# Designing a minibinder against an Mth938-like protein

The target is the Mth938-like domain-containing protein of *Streptomyces subrutilus*.

Target sequence: MEVEGIAPGKDFVLYPGGGHAWDRAVHGTRHSPGIQPGDVRELLGRGIGVVVLGLGMQRRLHVAPTALELLREAGVRVHADETRAAVGIYPAVAAGPRPVGALFHSTC

Starting binder: NRDERRYARLHDMALEIFELLRDDVRGAKRRAERLLRRARRFLRRSGSREARDALEMAEEALAIVEAKEAQ

Folding the sequences together gives this model.
């Protein structure tokens, strides 16, 4: 799959005005239980109101309940799907009123 | 893989629970209890890693919801 701004086989963190490579090893993020609170803390610090989560092309990456609660406590709306679908909705969400962040996992 | 698909469906329930928790704590708790029952059933039918992970996920989700309810 070819997606503008995302190279195949790479993981990304996106936020208003920028982004960088997402290193899932930093918080030991496995497919299960998935995305950790630490993975989302940078985005929360940037003041996002909505996050788009690309959970892999086969949707094998999940989101830990502790990360879901952290996002809920912060009032952040969550859109989670397989990565192609998640990337597809990202421009529309970014055009909306809430500052958008994203975590995209580009492989399984 | 059937176990992966079963886990994914249960994980979708967890996503729904945390959305519901934003404004309906009692409803979120009922769904978390249902999630736990389904995860236990999954484990009884399959000793897979996915089933064990589903149980841990369900237990954690319910614990979080109960902690919020007590506030």
């Amino acid at each position: 799959m070819e997606v503008e701004g995302i190279a195949p086989g790479k993981d990304f963190v996106l936020y208003p005005g920028g982004g960088h490579a997402w290193d899932r090893a930093v918080h030991g993020t496995r497919h299960s239980p998935g995305i950790q609170p630490g993975d989302v803390r940078e985005l929360l610090g940037r003041g996002i109101g909505v996050v788009v989560l690309g959970l892999g092309m086969q949707r094998r990456l999940h989101v830990a309940p502790t990360a879901l609660e952290l996002l809920r406590e912060a009032g952040v709306r969550v859109h989670a799907d397989e990565t192609r679908a998640a990337v597809g909705i990202y421009p529309a969400v970014a055009a909306g009123p809430r500052p958008v962040g994203a975590l995209f996992h580009s492989t399984c | 893989n059937r176990d992966e698909r079963r886990y994914a469906r249960l994980h979708d329930m967890a996503l729904e629970i945390f959305e519901l928790l934003r404004d309906d704590v009692r409803g979120a708790k009922r769904r978390a209890e249902r999630l736990l029952r389904r995860a236990r059933r999954f484990l009884r039918r399959s000793g897979s890693r996915e089933a064990r992970d589903a149980l841990e996920m369900a237990e954690e989700a319910l614990a979080i919801v109960e902690a919020k309810e007590a506030q």

All structures and outcomes here are computational predictions, judged at the binding interface, rather than measurements.

## Variant 1

Problem: The starting binder is the first baseline. What happens with phenylalanine in place of its Tyr7, isoleucine in place of Ala8, and arginine in place of both Ile64 and Lys68?

Solution: The variant is predicted to weaken binding and is dropped. Neither design is placed reliably on the target, so contacts cannot explain the difference.

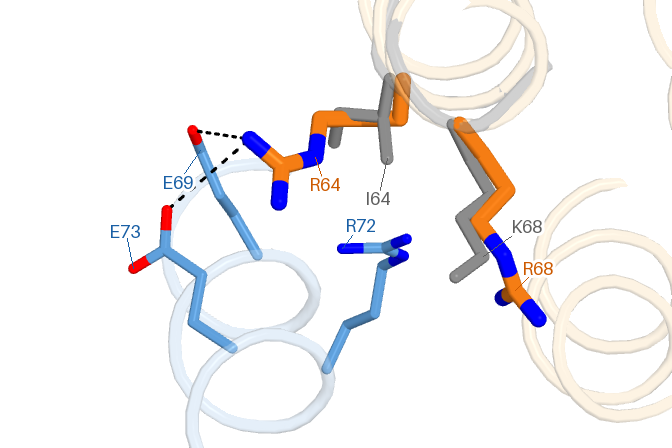
Arginine in place of binder Ile64 and Lys68, with old side chains gray, new ones orange, and target Glu69, Arg72 and Glu73 blue. Each close-up shows one of several predicted models, with close polar atoms joined by dashes; a bond that most other predictions lack is treated as absent in the text.

## Variant 2

Problem: How does the binder fare with glutamate in place of Asp12, leucine in place of Glu19 and arginine in place of Glu60?

Solution: This is a predicted loss, and the baseline stays. Again, there is no dependable complex to interpret.

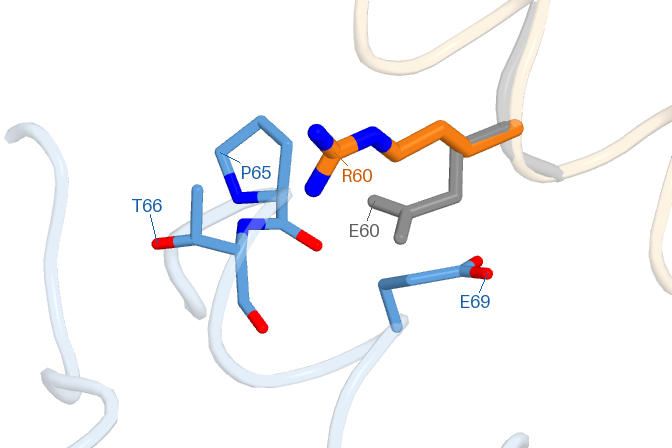
Arginine in place of binder Glu60, with target Pro65, Thr66 and Glu69.

## Variant 3

Problem: What if the binder has glutamine in place of Glu4, arginine in place of Tyr7 and serine in place of Glu60?

Solution: A large predicted gain makes this the new baseline. The binder now takes a defined position. On its first helix, Gln4 hydrogen-bonds to target Arg60, while Arg7 lies against target Ser32 and His62, hydrogen-bonding to the latter. On its third helix, Ser60 meets target Pro65. Shedding negative charge may suit a target helix bearing Glu69 and Glu73, but no single mutation can take the credit.

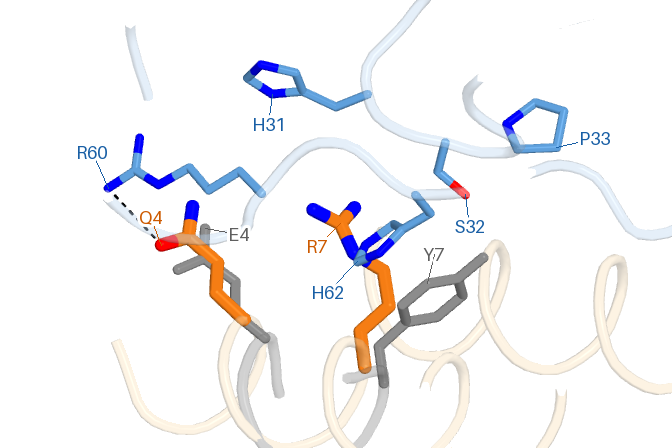
Arginine in place of binder Tyr7 and glutamine in place of Glu4, with target Ser32, Arg60 and His62.

## Variant 4

Problem: What follows from tyrosine in place of binder Asp12, phenylalanine in place of Leu21, aspartate in place of Arg22 and valine in place of Ser60?

Solution: Binding is far less likely, by the model, so the baseline stands. There, Asp12 forms a salt bridge with target Arg59, and Arg22 hydrogen-bonds to the backbone of target Val76. Tyrosine lacks the charge and aspartate cannot replace arginine as a donor, which may explain why no clear complex emerges.

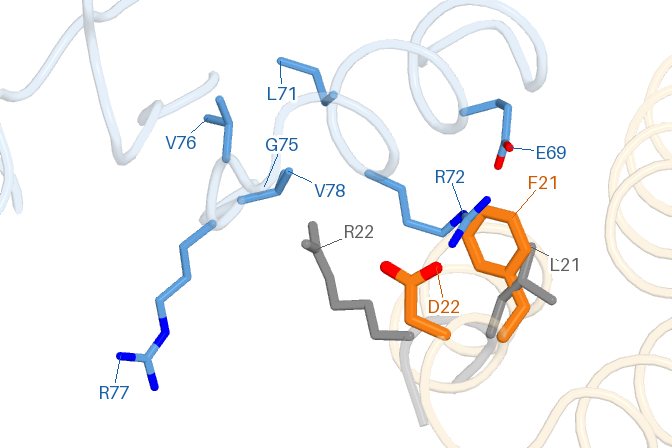
Aspartate in place of binder Arg22 and phenylalanine in place of Leu21, with target Arg72 and Val76.

## Variant 5

Problem: What comes of methionine in place of binder Gln4, alanine in place of Leu21 and arginine in place of Ser60?

Solution: The set is predicted to be strongly deleterious and is discarded. Its placement is uncertain, but methionine cannot keep Gln4's hydrogen bond to target Arg60, alanine may fall short of target Arg72, and arginine may crowd target Pro65.

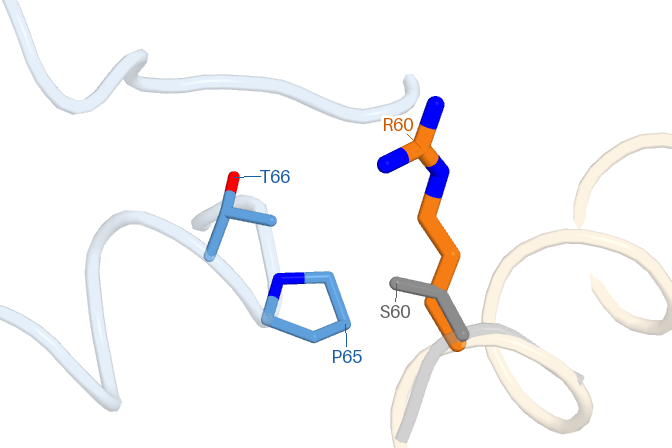
Arginine in place of binder Ser60, with target Pro65 and Thr66.

## Variant 6

Problem: How does the binder respond to glutamine in place of His11, methionine in place of Leu21 and lysine in place of Ala67?

Solution: The mutations are predicted to be roughly neutral and are not adopted. Gln11 and Met21 rest against target His62 and Arg72 respectively, as their predecessors do, and position 67 has no consistent partner either way. Binder Leu15 trades target Val63 for Ala80, leaving a similar interface.

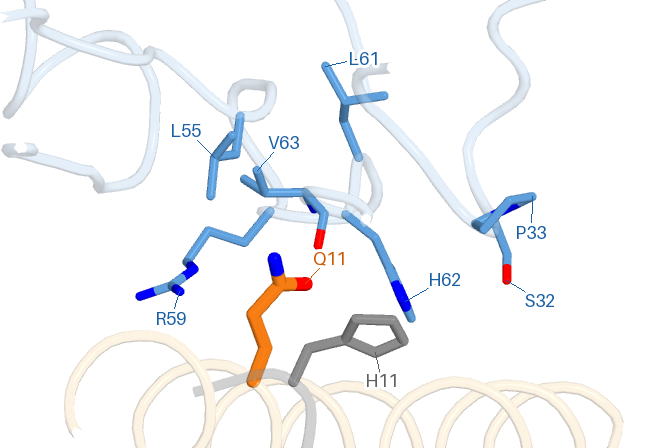
Glutamine in place of binder His11, with target His62 and Val63.

## Variant 7

Problem: What results from glutamate in place of binder Gln4, lysine in place of Met57, isoleucine in place of Ser60 and methionine in place of Ala61?

Solution: A large predicted loss leaves the baseline unchanged. Binder Met57, Ser60 and Ala61 all nestle against target Pro65. Adding charge and bulk around that nonpolar ring plausibly spoils the fit, though the variant has no reliable docking to confirm it.

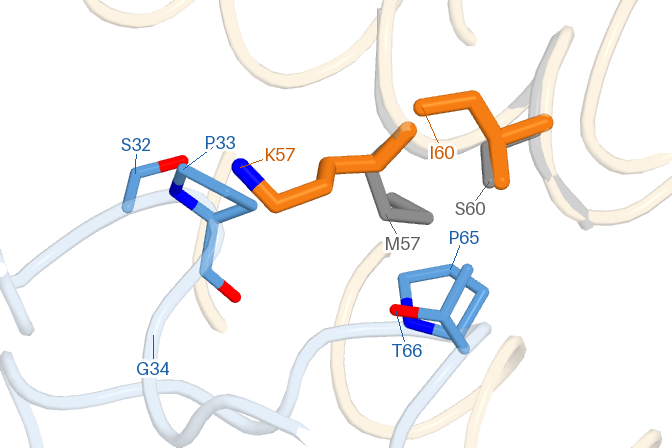
Lysine in place of binder Met57 and isoleucine in place of Ser60, with target Pro65 and Thr66.

## Variant 8

Problem: What about valine in place of binder Arg22 and glutamate in place of both Asp53 and Lys68?

Solution: These are predicted to weaken binding greatly and are rejected. Baseline Lys68 forms salt bridges with target Glu69 and Glu73, which glutamate would probably repel. Valine also lacks Arg22's hydrogen-bonding group. Either could contribute to the binder losing its defined position.

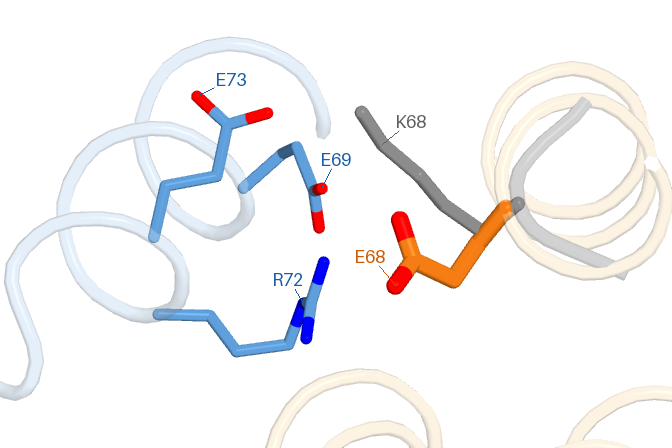
Glutamate in place of binder Lys68, with target Glu69, Arg72 and Glu73.

## Variant 9

Problem: The binder receives tyrosine in place of Arg7, asparagine in place of Leu15, lysine in place of Phe18 and aspartate in place of Lys68. What is the effect?

Solution: By the model, it is much less likely to bind, and the baseline holds. Leu15 and Phe18 together cover target Val63, Pro65 and Leu68, a nonpolar patch where polar replacements would be costly to bury. This and the charge reversal at binder position 68 may account for the lack of a settled complex.

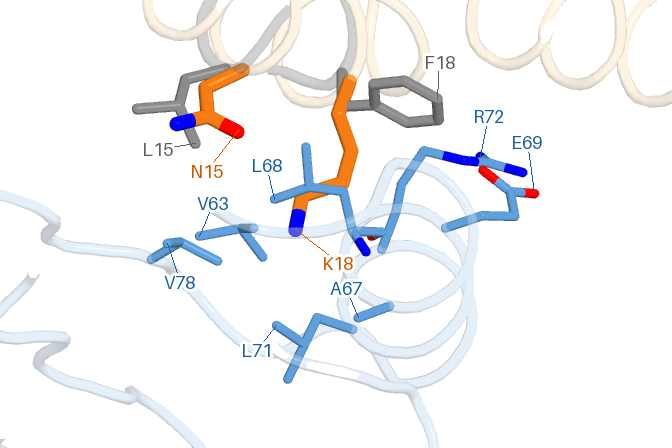
Lysine in place of binder Phe18 and asparagine in place of Leu15, with target Val63, Leu68 and Glu69.

## Variant 10

Problem: What happens with tryptophan in place of both binder Gln4 and Asp12, glycine in place of Leu21 and histidine in place of Asp53?

Solution: The predicted loss is large, and nothing is kept. With the binding arrangement unresolved, possible causes include losing Asp12's salt bridge to target Arg59 and Leu21's contact with target Arg72. Glycine also tends to destabilize helices.

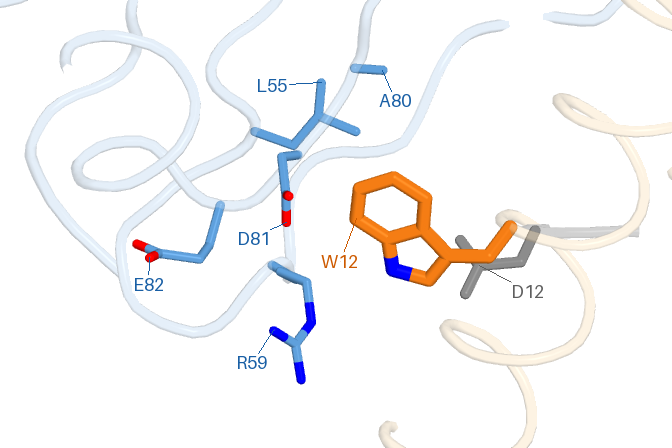
Tryptophan in place of binder Asp12, with target Leu55, Arg59 and Ala80.

## Variant 11

Problem: How does the binder fare with glutamine in place of both Leu15 and Arg22, phenylalanine in place of Ser60 and glycine in place of Ala61?

Solution: Predicted binding weakens sharply, so the baseline remains. No trustworthy complex forms in the model. Glutamine probably suits target Val63 and Leu68 less than leucine does, while the third-helix mutations reshape the surface facing target Pro65.

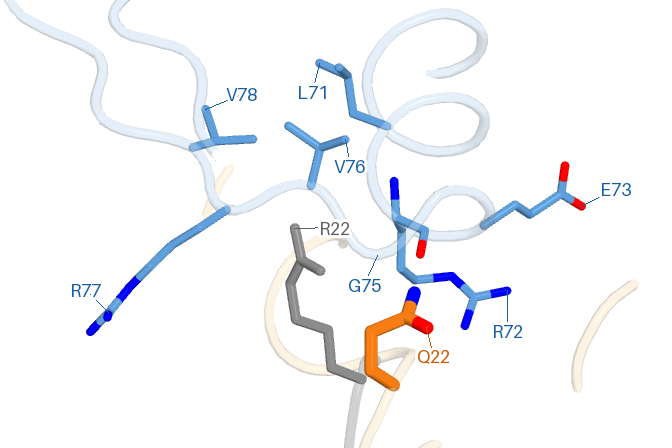
Glutamine in place of binder Arg22, with target Arg72, Gly75 and Val76.

## Variant 12

Problem: What follows from glutamine in place of binder Ala8, glutamate in place of Asp12 and threonine in place of Asp53?

Solution: The combination is predicted to be highly deleterious and is set aside. In the baseline, Ala8 grazes target His62, Asp12 pairs with target Arg59 and Asp53 touches target Ser32. The variant's placement becomes uncertain although position 12 keeps its charge, so size and shape may matter at these sites.

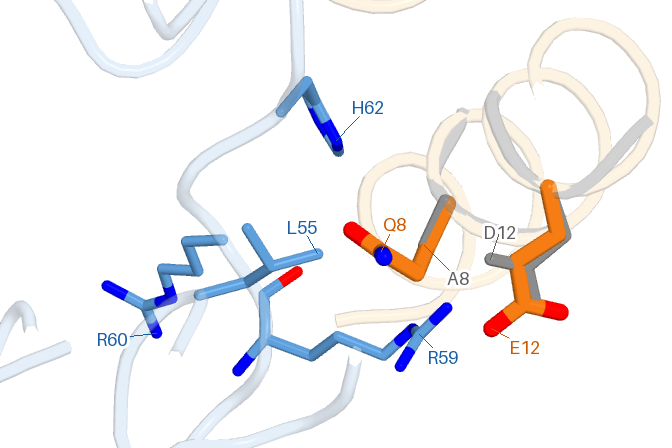
Glutamine in place of binder Ala8 and glutamate in place of Asp12, with target Arg59 and His62.

## Variant 13

Problem: What if the binder carries isoleucine in place of Ala14, glutamine in place of Leu21, leucine in place of Arg22 and valine in place of Ser60?

Solution: The model makes binding far less likely, and the baseline is retained. Leucine cannot supply Arg22's hydrogen bond to target Val76, and isoleucine may crowd target Leu68, which Ala14 only brushes. Without a dependable complex, these remain possible causes.

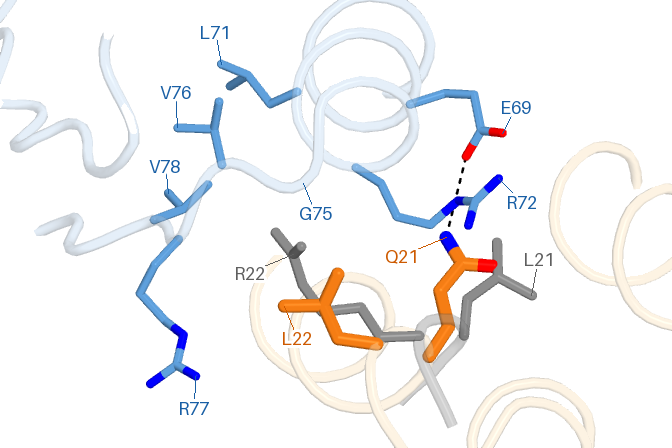
Leucine in place of binder Arg22 and glutamine in place of Leu21, with target Arg72 and Val76.

## Variant 14

Problem: What comes of glutamine in place of binder His11, isoleucine in place of Leu15, methionine in place of Leu21 and threonine in place of Ala61?

Solution: Together they are predicted to strengthen binding, and all enter the baseline. Gln11 keeps the contact with target His62 and adds Val63, hydrogen-bonding to its backbone. Ile15 stays on target Leu68 but exchanges Val63 for Val78. Met21 still meets target Arg72, while Thr61 only skims target Pro65.

Elsewhere, binder Arg7 gains a hydrogen bond to the backbone of target Arg59, Ala8 settles against that same residue, and Asp53 hydrogen-bonds to target Ser32. Gln11 and Met21 also appear in neutral variant 6, so Ile15, Thr61 or the absence of Lys67 may allow the altered fit.

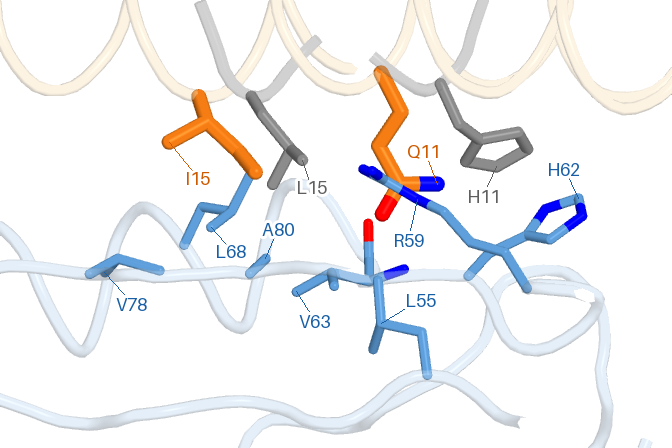
Glutamine in place of binder His11 and isoleucine in place of Leu15, with target His62, Val63, Leu68 and Val78.

## Variant 15

Problem: What results from leucine in place of binder Gln11, methionine in place of Glu19 and tryptophan in place of Ser60?

Solution: This brings a large predicted loss and is not kept. The binder no longer docks convincingly. Leucine cannot reproduce Gln11's hydrogen bond to target Val63, and tryptophan may be too large beside target Pro65.

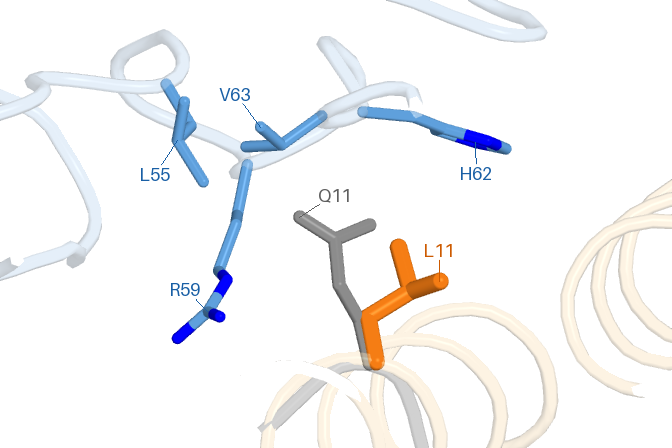
Leucine in place of binder Gln11, with target His62 and Val63.

## Variant 16

Problem: How does the binder respond to glutamate in place of both Gln4 and Ser60, tyrosine in place of Arg7 and arginine in place of Ala8?

Solution: It is less likely to bind, by the model, so the baseline stays. Tyr7 keeps a hydrogen bond to target His62 but lacks arginine's bond to the target Arg59 backbone. Arg8 and Glu60 preserve their predecessors' contacts, although binder Met57 leaves target Pro65. The missing contacts may explain the decline.

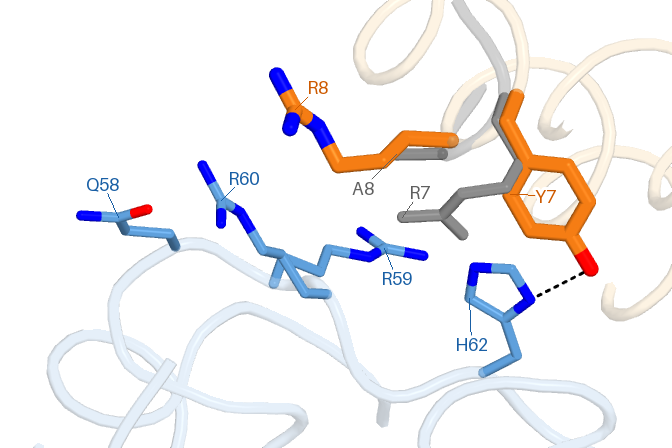
Tyrosine in place of binder Arg7 and arginine in place of Ala8, with target Arg59, Arg60 and His62.

## Variant 17

Problem: What about methionine in place of binder Arg22, serine in place of Asp24 and lysine in place of Glu33?

Solution: The variant is predicted to be severely deleterious and is dropped. Its position on the target is unresolved. Binder Asp24 and Glu33 make no lasting target contact, whereas Arg22 hydrogen-bonds to the backbone of target Arg72 and Val76. Losing those bonds is the likeliest cause, though effects on the binder's fold remain possible.

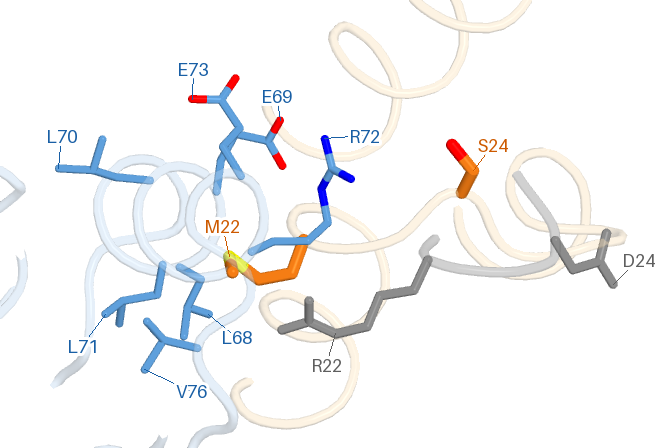
Methionine in place of binder Arg22 and serine in place of Asp24, with target Arg72 and Val76.

## Variant 18

Problem: What happens with threonine in place of binder Arg7, phenylalanine in place of Ile15 and isoleucine in place of Phe18?

Solution: Binding is predicted to weaken greatly, and the baseline stands. Thr7 loses arginine's hydrogen bonds. Phe15 trades target Val78 for Val63 and Ala80, while Ile18 trades target Pro65 and Glu69 for Arg72. Binder Gln11 and Asp53 lose contacts too. Both swapped residues still touch target Leu68, suggesting that nonpolar contact there is not enough by itself.

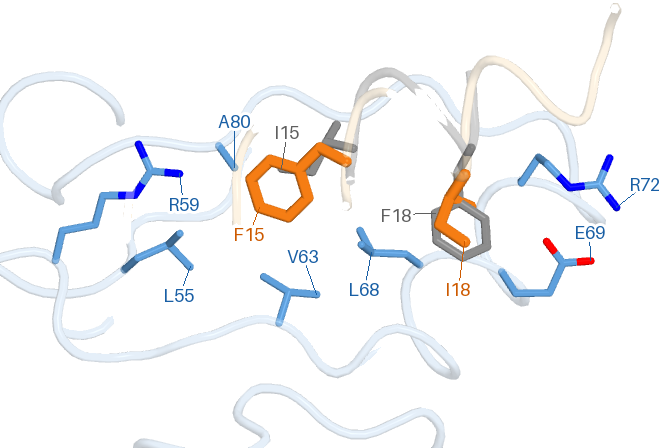
Phenylalanine in place of binder Ile15 and isoleucine in place of Phe18, with target Val63, Leu68, Arg72 and Ala80.

## Variant 19

Problem: What follows from aspartate in place of binder Ala8, tyrosine in place of Asp12, isoleucine in place of Glu19 and asparagine in place of Lys68?

Solution: The result is a large predicted loss, leaving the baseline intact. Tyrosine and asparagine cannot form the salt bridges from Asp12 to target Arg59 and from Lys68 to target Glu69 and Glu73, which may be why the model finds no clear arrangement.

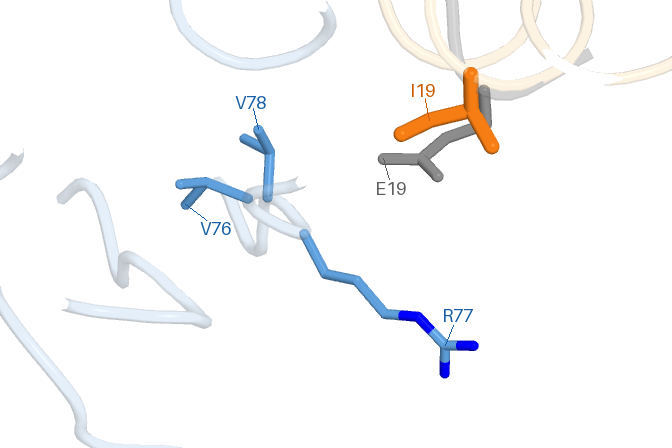
Isoleucine in place of binder Glu19, with target Val76, Arg77 and Val78.

## What the target wants from a binder

Variant 14, which includes the mutations of variant 3, is the best overall. By the model, it has a well-defined interface and is far more likely to bind than the starting design.

Final binder: NRDQRRRARLQDMAIEIFELMRDDVRGAKRRAERLLRRARRFLRRSGSREARDALEMAESTLAIVEAKEAQ

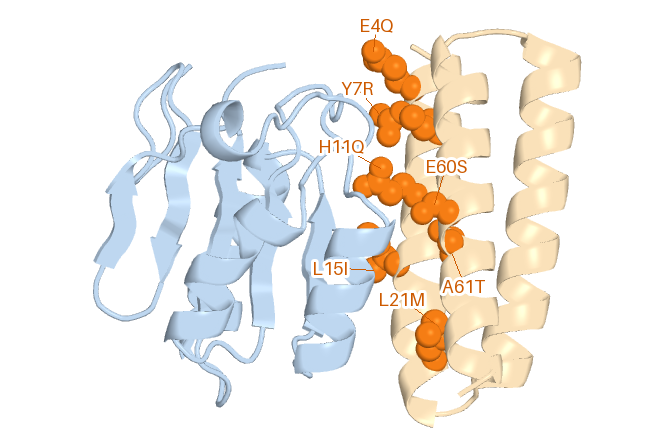
The whole final complex, with the target pale blue, the binder pale orange and side chains that differ from the start as orange spheres.

Because mutations come in groups, preferences at single positions are inferences. The predictions favor a nonpolar center on the binder's first helix: branched Ile15 against target Leu68 and Val78, and aromatic Phe18 across target Pro65, Leu68 and Glu69. Leucine or methionine at binder position 21 suits target Arg72.

Around this center, they favor hydrogen-bond donors that reach the target backbone: binder Arg7 to Arg59, Gln11 to Val63, and Arg22 to Arg72 and Val76. They also favor complementary charges, with binder Asp12 facing target Arg59 and binder Lys68 facing target Glu69 and Glu73. On the third helix, Asp53 hydrogen-bonds to target Ser32, while nonpolar Met57 and Ile64 join small Ser60 around target Pro65.

The predictions disfavor combinations that replace binder Arg7, Asp12 or Arg22, remove the positive charge at 68, put polar side chains at 15 or 18, or add bulk at 60.